A minibinder against bacterial methionine synthase

This site on methionine synthase poses a problem of mixed chemistry. Aromatic and aliphatic side chains lie among acidic ones, beside a loop with exposed backbone groups, so a binder has to cover the greasy patches without stranding their polar neighbours. All structures and outcomes here came from computation, and no affinity was measured.

Target sequence: MLELNVLTQSVGELDEEKVLGMLNEFIASNPSEQDAQKVVSACQSGMAIVGDLYEKGEYFVGDLIFAGELLTNAINTLKPVLGNSSSESAGSIVLGTVAGDLHDIGKNIFKSMCEAAGFEVTDLGIDQPATAFVEKVKQLKPDVVGMSGVLTLALEAMKETVDALKEAGLRDSVKIIIGGNPVTKEACVQIGADAFTTNAAEGVKICQEWVK

Starting binder: SKEKFKDLMNEFLEFLFQVNRSDDPEERRKLARELWKLSKELRKYIREIENLSEEEFFEGMEEIMKEGFGKIGLNYEDYKEELKRRFEKILNQ

This is the structural model for those sequences.
Amino acid sequence: MLELNVLTQSVGELDEEKVLGMLNEFIASNPSEQDAQKVVSACQSGMAIVGDLYEKGEYFVGDLIFAGELLTNAINTLKPVLGNSSSESAGSIVLGTVAGDLHDIGKNIFKSMCEAAGFEVTDLGIDQPATAFVEKVKQLKPDVVGMSGVLTLALEAMKETVDALKEAGLRDSVKIIIGGNPVTKEACVQIGADAFTTNAAEGVKICQEWVK
Amino acid sequence: SKEKFKDLMNEFLEFLFQVNRSDDPEERRKLARELWKLSKELRKYIREIENLSEEEFFEGMEEIMKEGFGKIGLNYEDYKEELKRRFEKILNQ
Repeated sequence: MLELNVLTQSVGELDEEKVLGMLNEFIASNPSEQDAQKVVSACQSGMAIVGDLYEKGEYFVGDLIFAGELLTNAINTLKPVLGNSSSESAGSIVLGTVAGDLHDIGKNIFKSMCEAAGFEVTDLGIDQPATAFVEKVKQLKPDVVGMSGVLTLALEAMKETVDALKEAGLRDSVKIIIGGNPVTKEACVQIGADAFTTNAAEGVKICQEWVK
Repeated sequence: SKEKFKDLMNEFLEFLFQVNRSDDPEERRKLARELWKLSKELRKYIREIENLSEEEFFEGMEEIMKEGFGKIGLNYEDYKEELKRRFEKILNQ
């Protein structure tokens, strides 16, 4: 069995050569599906390290984008030894940029990192009204609703969306994470969300903890 | 130098624009690697600019960032405070 802690650390350090080398040796050993799932989990756990390094300023936005790509590549490399169970998702997320806001770079980074971490993400797109979130939550019954916004007016739209979910009786069925430039701890409380972040990798970690 | 940093930042923003618009997995993979390389170079130059405060750094780069963000459909002013906080973390490493 390869050393899972070393693999997790190597993913977090974006050491692509070491990660792929370790995975190729693992695959060559004809491992069990159970052991392969542990390896997938170890790779996905590297996201917490990426988030820490980004928060400290050791990583920049380009490192986040590459981390998502590296994790996706690692998981795809493992597919032959995962069998059909490789399609089991970590959980489901409905994601969108709220009404009045057209900014999607941060949302798209978060989406890509969540997908790399094994989440099924339904991306509503930008400028999405509260009713779009409510309809999709009713339809898909996701684990998480993610809302993005860069403009100060986005905070009002986020609150309207949370209120609409409450009105529909859906608020307690989902966890709500908000992100983007204007979010703060205080805004999170006023909006009624469960968490906030301006660090996409940290956001993935929060979602992972919620769906354990 | 300042000019090299400006060139790297402009190139980084152009690639960020391209990756944000790409639906092709192979193109996205290639762009992600280029953005990763550029991020390493940018962090190196930011840390080597020892004689500039955060404010001096942003004042010197403001026109380039406004232009670069505008090219990708963004208003730099919407991101200015976040960028200041981000670079403060980098400079304190």

The helical, 93-residue binder met the target through helices 1, 2 and 4. Each candidate carried one binder mutation, made on the running best and compared with it.

1. Q18->I changed a helix 1 glutamine that had no consistent contact with the target. Predicted binding was unchanged, and the starting design remained the running best. The isoleucine only grazed target D104. The binder resettled, with its K6 and M9 meeting target F60 as its F12 let go, perhaps an even exchange.

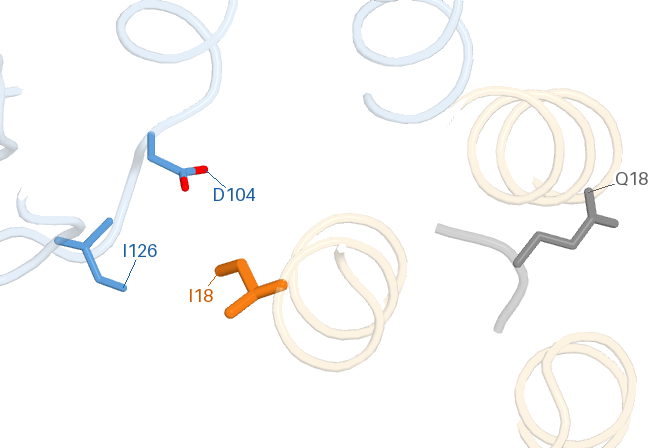
Q18->I near target D104 and I126, with the old binder overlaid on the new pose; old side chains are gray, new ones orange and target residues blue. Throughout, dashed lines are the polar contacts of just the one model drawn; the text follows the consensus of the predictions, so the two can differ.

2. R43->A shortened a helix 2 arginine that lay along target E58, Y59 and F60, hydrogen-bonded to the E58 backbone and paired with D63. The mutation was predicted to be harmless, but was not kept. Alanine did not reach the target. Binder K40 took over the salt bridge to D63, which may have offset the loss.

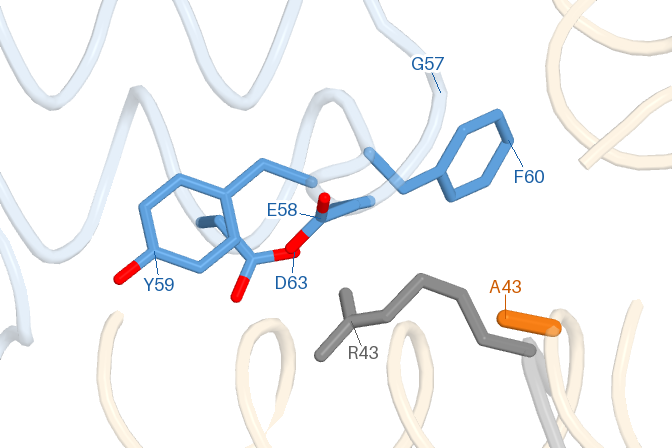
R43->A beside target G57 through F60 and D63.

3. F12->L replaced a helix 1 ring resting against target F60, V61 and G62. Predicted binding was reduced. Leucine lost those contacts and the binder moved, drawing its L16 and N20 away from target I105. The cost may have come from this wider rearrangement as much as from the missing ring.

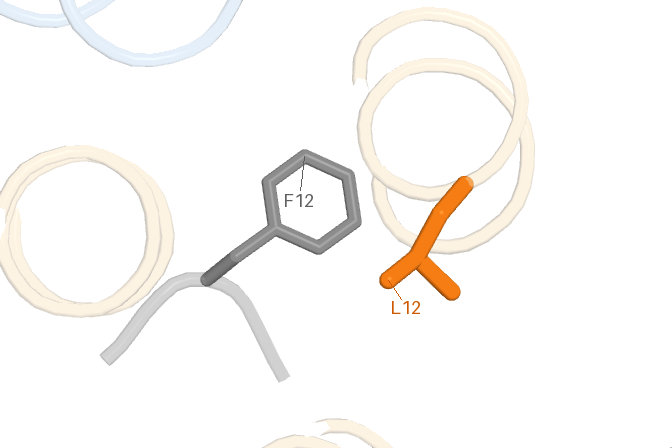
F12->L with the old binder overlaid on the new pose and no target residue close enough to draw.

4. R86->V removed a helix 4 arginine that leaned on target Y54 and hydrogen-bonded to both its side chain and its backbone. This was predicted to be harmful. Valine touched target F60 but gave up Y54. Its short, nonpolar side chain cannot form hydrogen bonds, which probably mattered beside this loop.

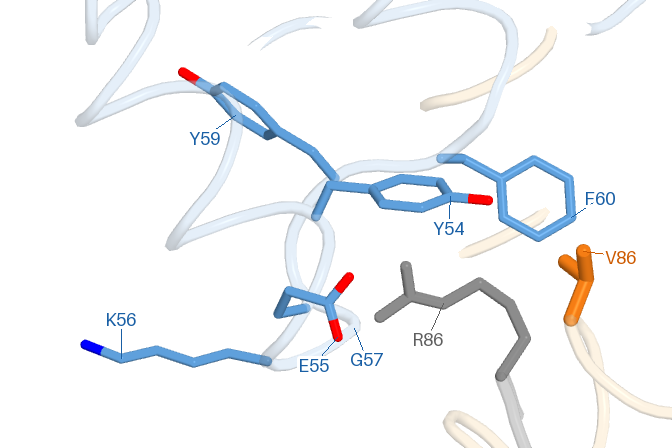
R86->V beside target Y54 through G57, Y59 and F60.

5. R86->Q exchanged the same arginine, with its hold on target Y54, for a neutral amide. Predicted binding improved, and the candidate became the running best. Glutamine hydrogen-bonded to the backbone of target Y54 and Y59 while lying against Y54 and F60, and binder E82 gained a backbone hydrogen bond to target N181. The amide, both donor and acceptor, seemed well sized for the loop.

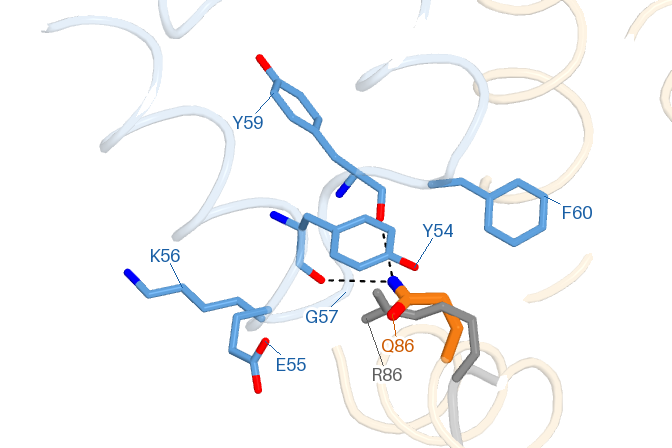
R86->Q with target Y54, Y59, F60 and their neighbours.

6. V19->W enlarged a helix 1 valine that only brushed target I65. The mutation was predicted to be helpful and was carried forward. Tryptophan spread across target I65, N108, I109 and S112, spanning two helices, and binder L83 reached target F60. The added burial apparently outweighed the loss of polar bonds from binder R28 to target E69 and S112.

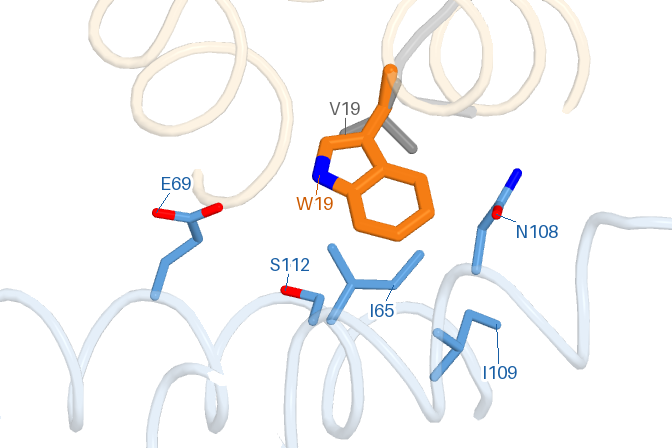
V19->W among target I65, E69, N108, I109 and S112.

7. Y79->E put a carboxylate in place of a helix 4 ring that sat against target H103. Predicted binding fell sharply. Glutamate made no lasting contact, and hydrogen bonds vanished from binder D78 to H103, and from binder R47 and Q86 to the target loop backbone. The tyrosine had probably steadied more of the interface than its local contact suggested.

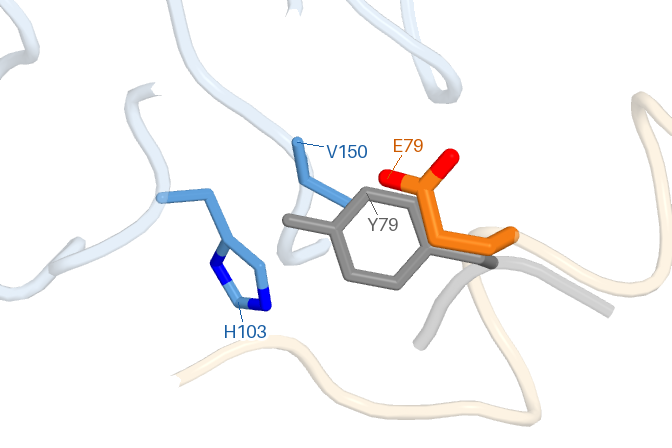
Y79->E near target H103 and V150.

8. R43->I returned to the arginine that ran along target E58 through F60 and paired with D63. With predicted binding improved, this candidate became the running best. Isoleucine nestled against target Y59 and F60, and binder L42 also met F60. Since alanine had merely matched arginine, the gain likely came from nonpolar contact with the rings rather than from removing the charge.

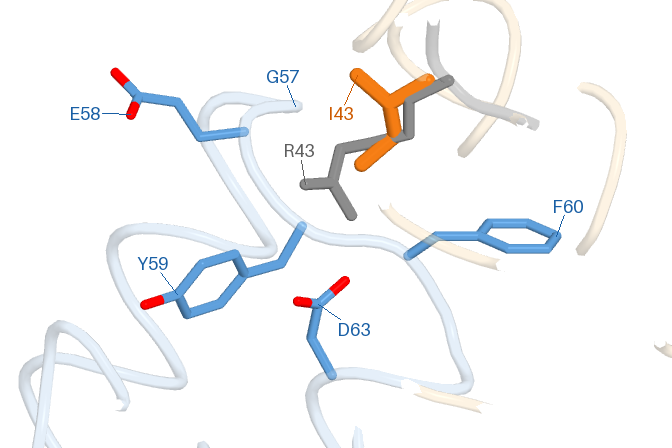
R43->I beside target G57 through F60 and D63.

9. W36->F trimmed a helix 2 tryptophan lying against target L14, D63 and F66. It was predicted to be harmless, and the running best kept tryptophan. Phenylalanine reached the same residues, so the smaller ring appeared sufficient. Elsewhere, binder K40 paired with target D63, while binder E82 lost its bond to target N181.

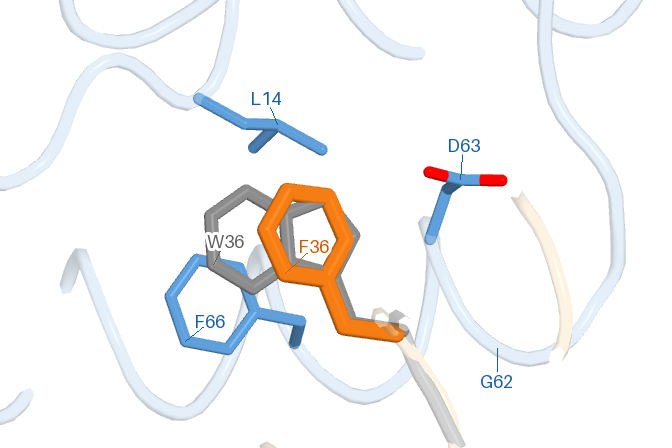
W36->F among target L14, G62, D63 and F66.

10. I90->L moved the branch point of a helix 4 side chain touching target G57 and F60. Predicted binding was reduced. Leucine kept both partners, so its own contacts did not explain the result. Binder L83 did leave F60, hinting that the change in shape disturbed the fit around that ring.

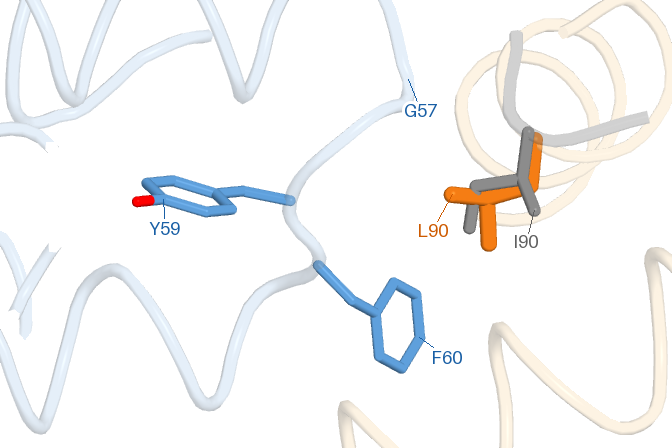
I90->L beside target G57, Y59 and F60.

11. L42->N placed an amide where a helix 2 leucine met target F60. The substitution was predicted to be harmful. Asparagine lost touch with the ring, and a new salt bridge from binder K40 to target D63 did not compensate. A polar group was probably a poor cover for this nonpolar surface.

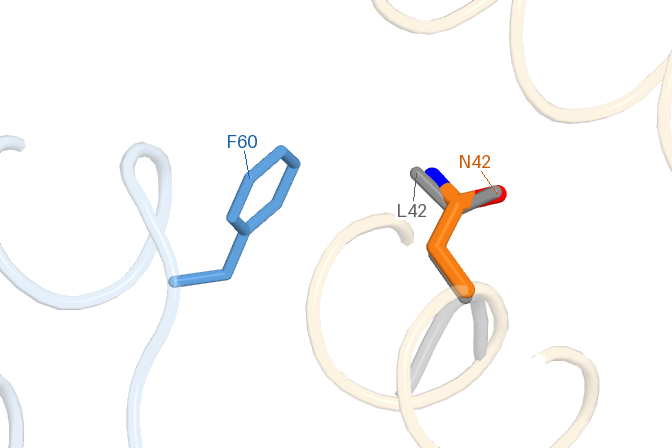
L42->N near target F60.

12. F12->Q revisited the phenylalanine against target F60, V61 and G62, now in the running best with Q86, W19 and I43. Predicted binding was unchanged, and phenylalanine stayed. Glutamine still lay against F60 and V61, suggesting that maintaining contact mattered more than aromaticity. Leucine had been tried in an earlier background, so the comparison was imperfect.

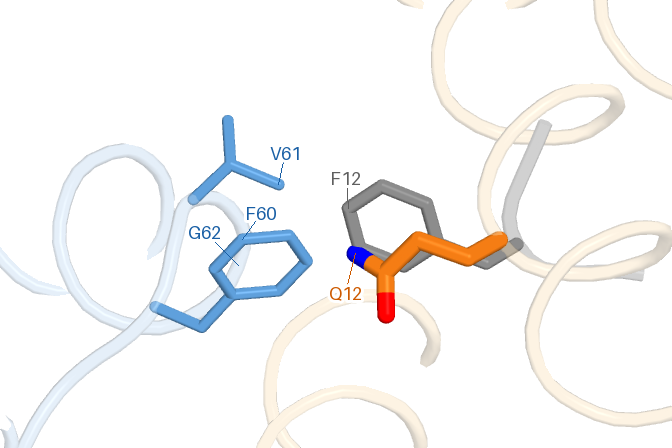
F12->Q beside target F60, V61 and G62.

13. N20->M replaced a helix 1 asparagine that hydrogen-bonded to target D104 and N108 and touched I105. This mutation was predicted to be harmful. Methionine lay against D104 and I105 but lost the hydrogen bonds. It probably covered polar groups without satisfying them, a cost that new helix 4 contacts with target I105 and N181 did not repay.

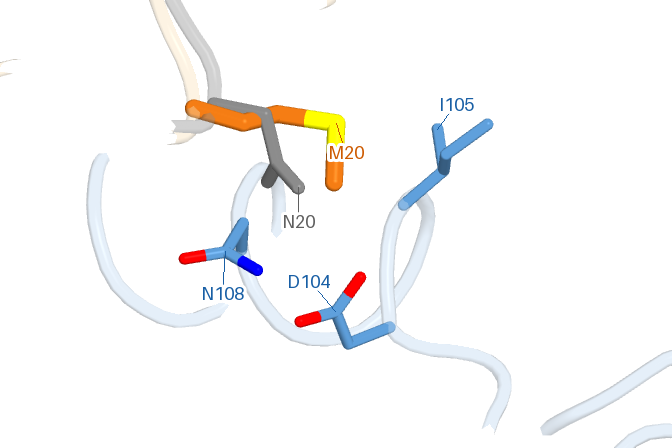
N20->M among target D104, I105 and N108.

14. Q86->Y introduced a ring where glutamine bonded to the backbone of target Y54 and Y59 and touched F60. Predicted binding was reduced. Tyrosine contacted target Y54, G57 and F60 and hydrogen-bonded to the backbone of Y59 and F60. However, the Y54 backbone bond disappeared and binder L83 left F60, so the ring may have been too bulky.

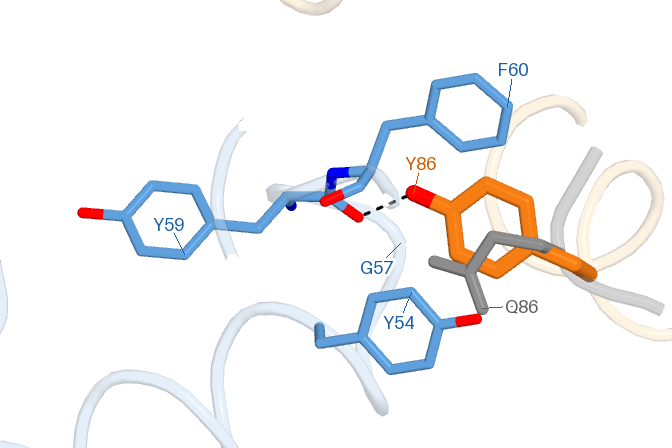
Q86->Y with target Y54, G57, Y59 and F60.

15. S39->Y enlarged a helix 2 serine that sat against target F60 and G62 and hydrogen-bonded to the G62 backbone. It was predicted to be very harmful. Tyrosine lost that bond and took over target F60, V61 and G62, all of which binder F12 relinquished. Glycine lets a partner helix approach closely, and the ring probably crowded that space.

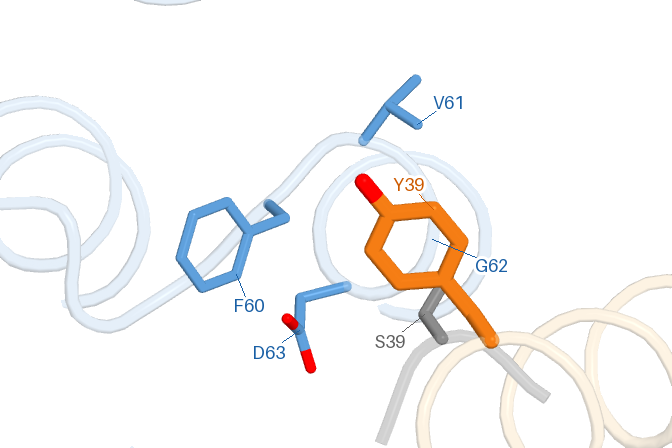
S39->Y against target F60, V61, G62 and D63.

The best design overall was candidate 8, which combined R86->Q, V19->W and R43->I. Its predicted binding was greatly improved over the start, and its interface was modelled with confidence.

Final binder: SKEKFKDLMNEFLEFLFQWNRSDDPEERRKLARELWKLSKELIKYIREIENLSEEEFFEGMEEIMKEGFGKIGLNYEDYKEELKRQFEKILNQ

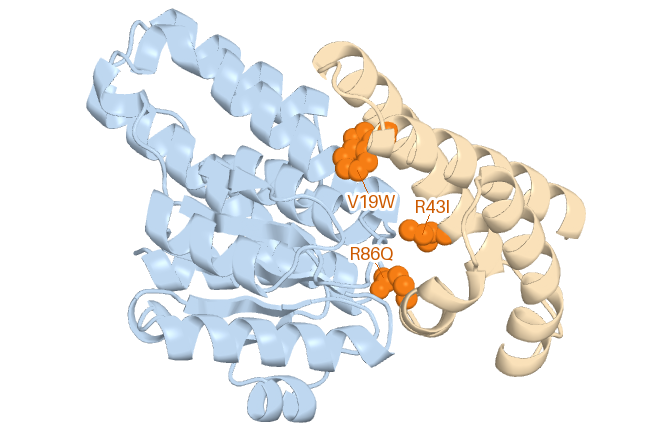
The final complex, with the target pale blue, the binder pale orange and the mutated side chains as orange spheres.

The predictions favored a binder that enclosed target F60 in well-fitted nonpolar side chains: leucine at 42 and isoleucine at 43 and 90, joined by M9, F12, L83 and F87. They also favored a large aromatic at binder position 19, between target I65 and I109, and tyrosine at 79 against target H103. Polar residues were preferred where they met specific partners: glutamine at 86 for the backbone of target Y54 and Y59, asparagine at 20 for D104 and N108, and a small serine at 39 for G62.

There was latitude for phenylalanine at binder position 36 and glutamine at 12, and the salt bridge from 43 was dispensable. The changes most strongly disfavored were a bulky ring at 39 and a carboxylate at 79. The predictions also argued against leucine at 12 or 90, asparagine at 42, methionine at 20, and valine or tyrosine at 86.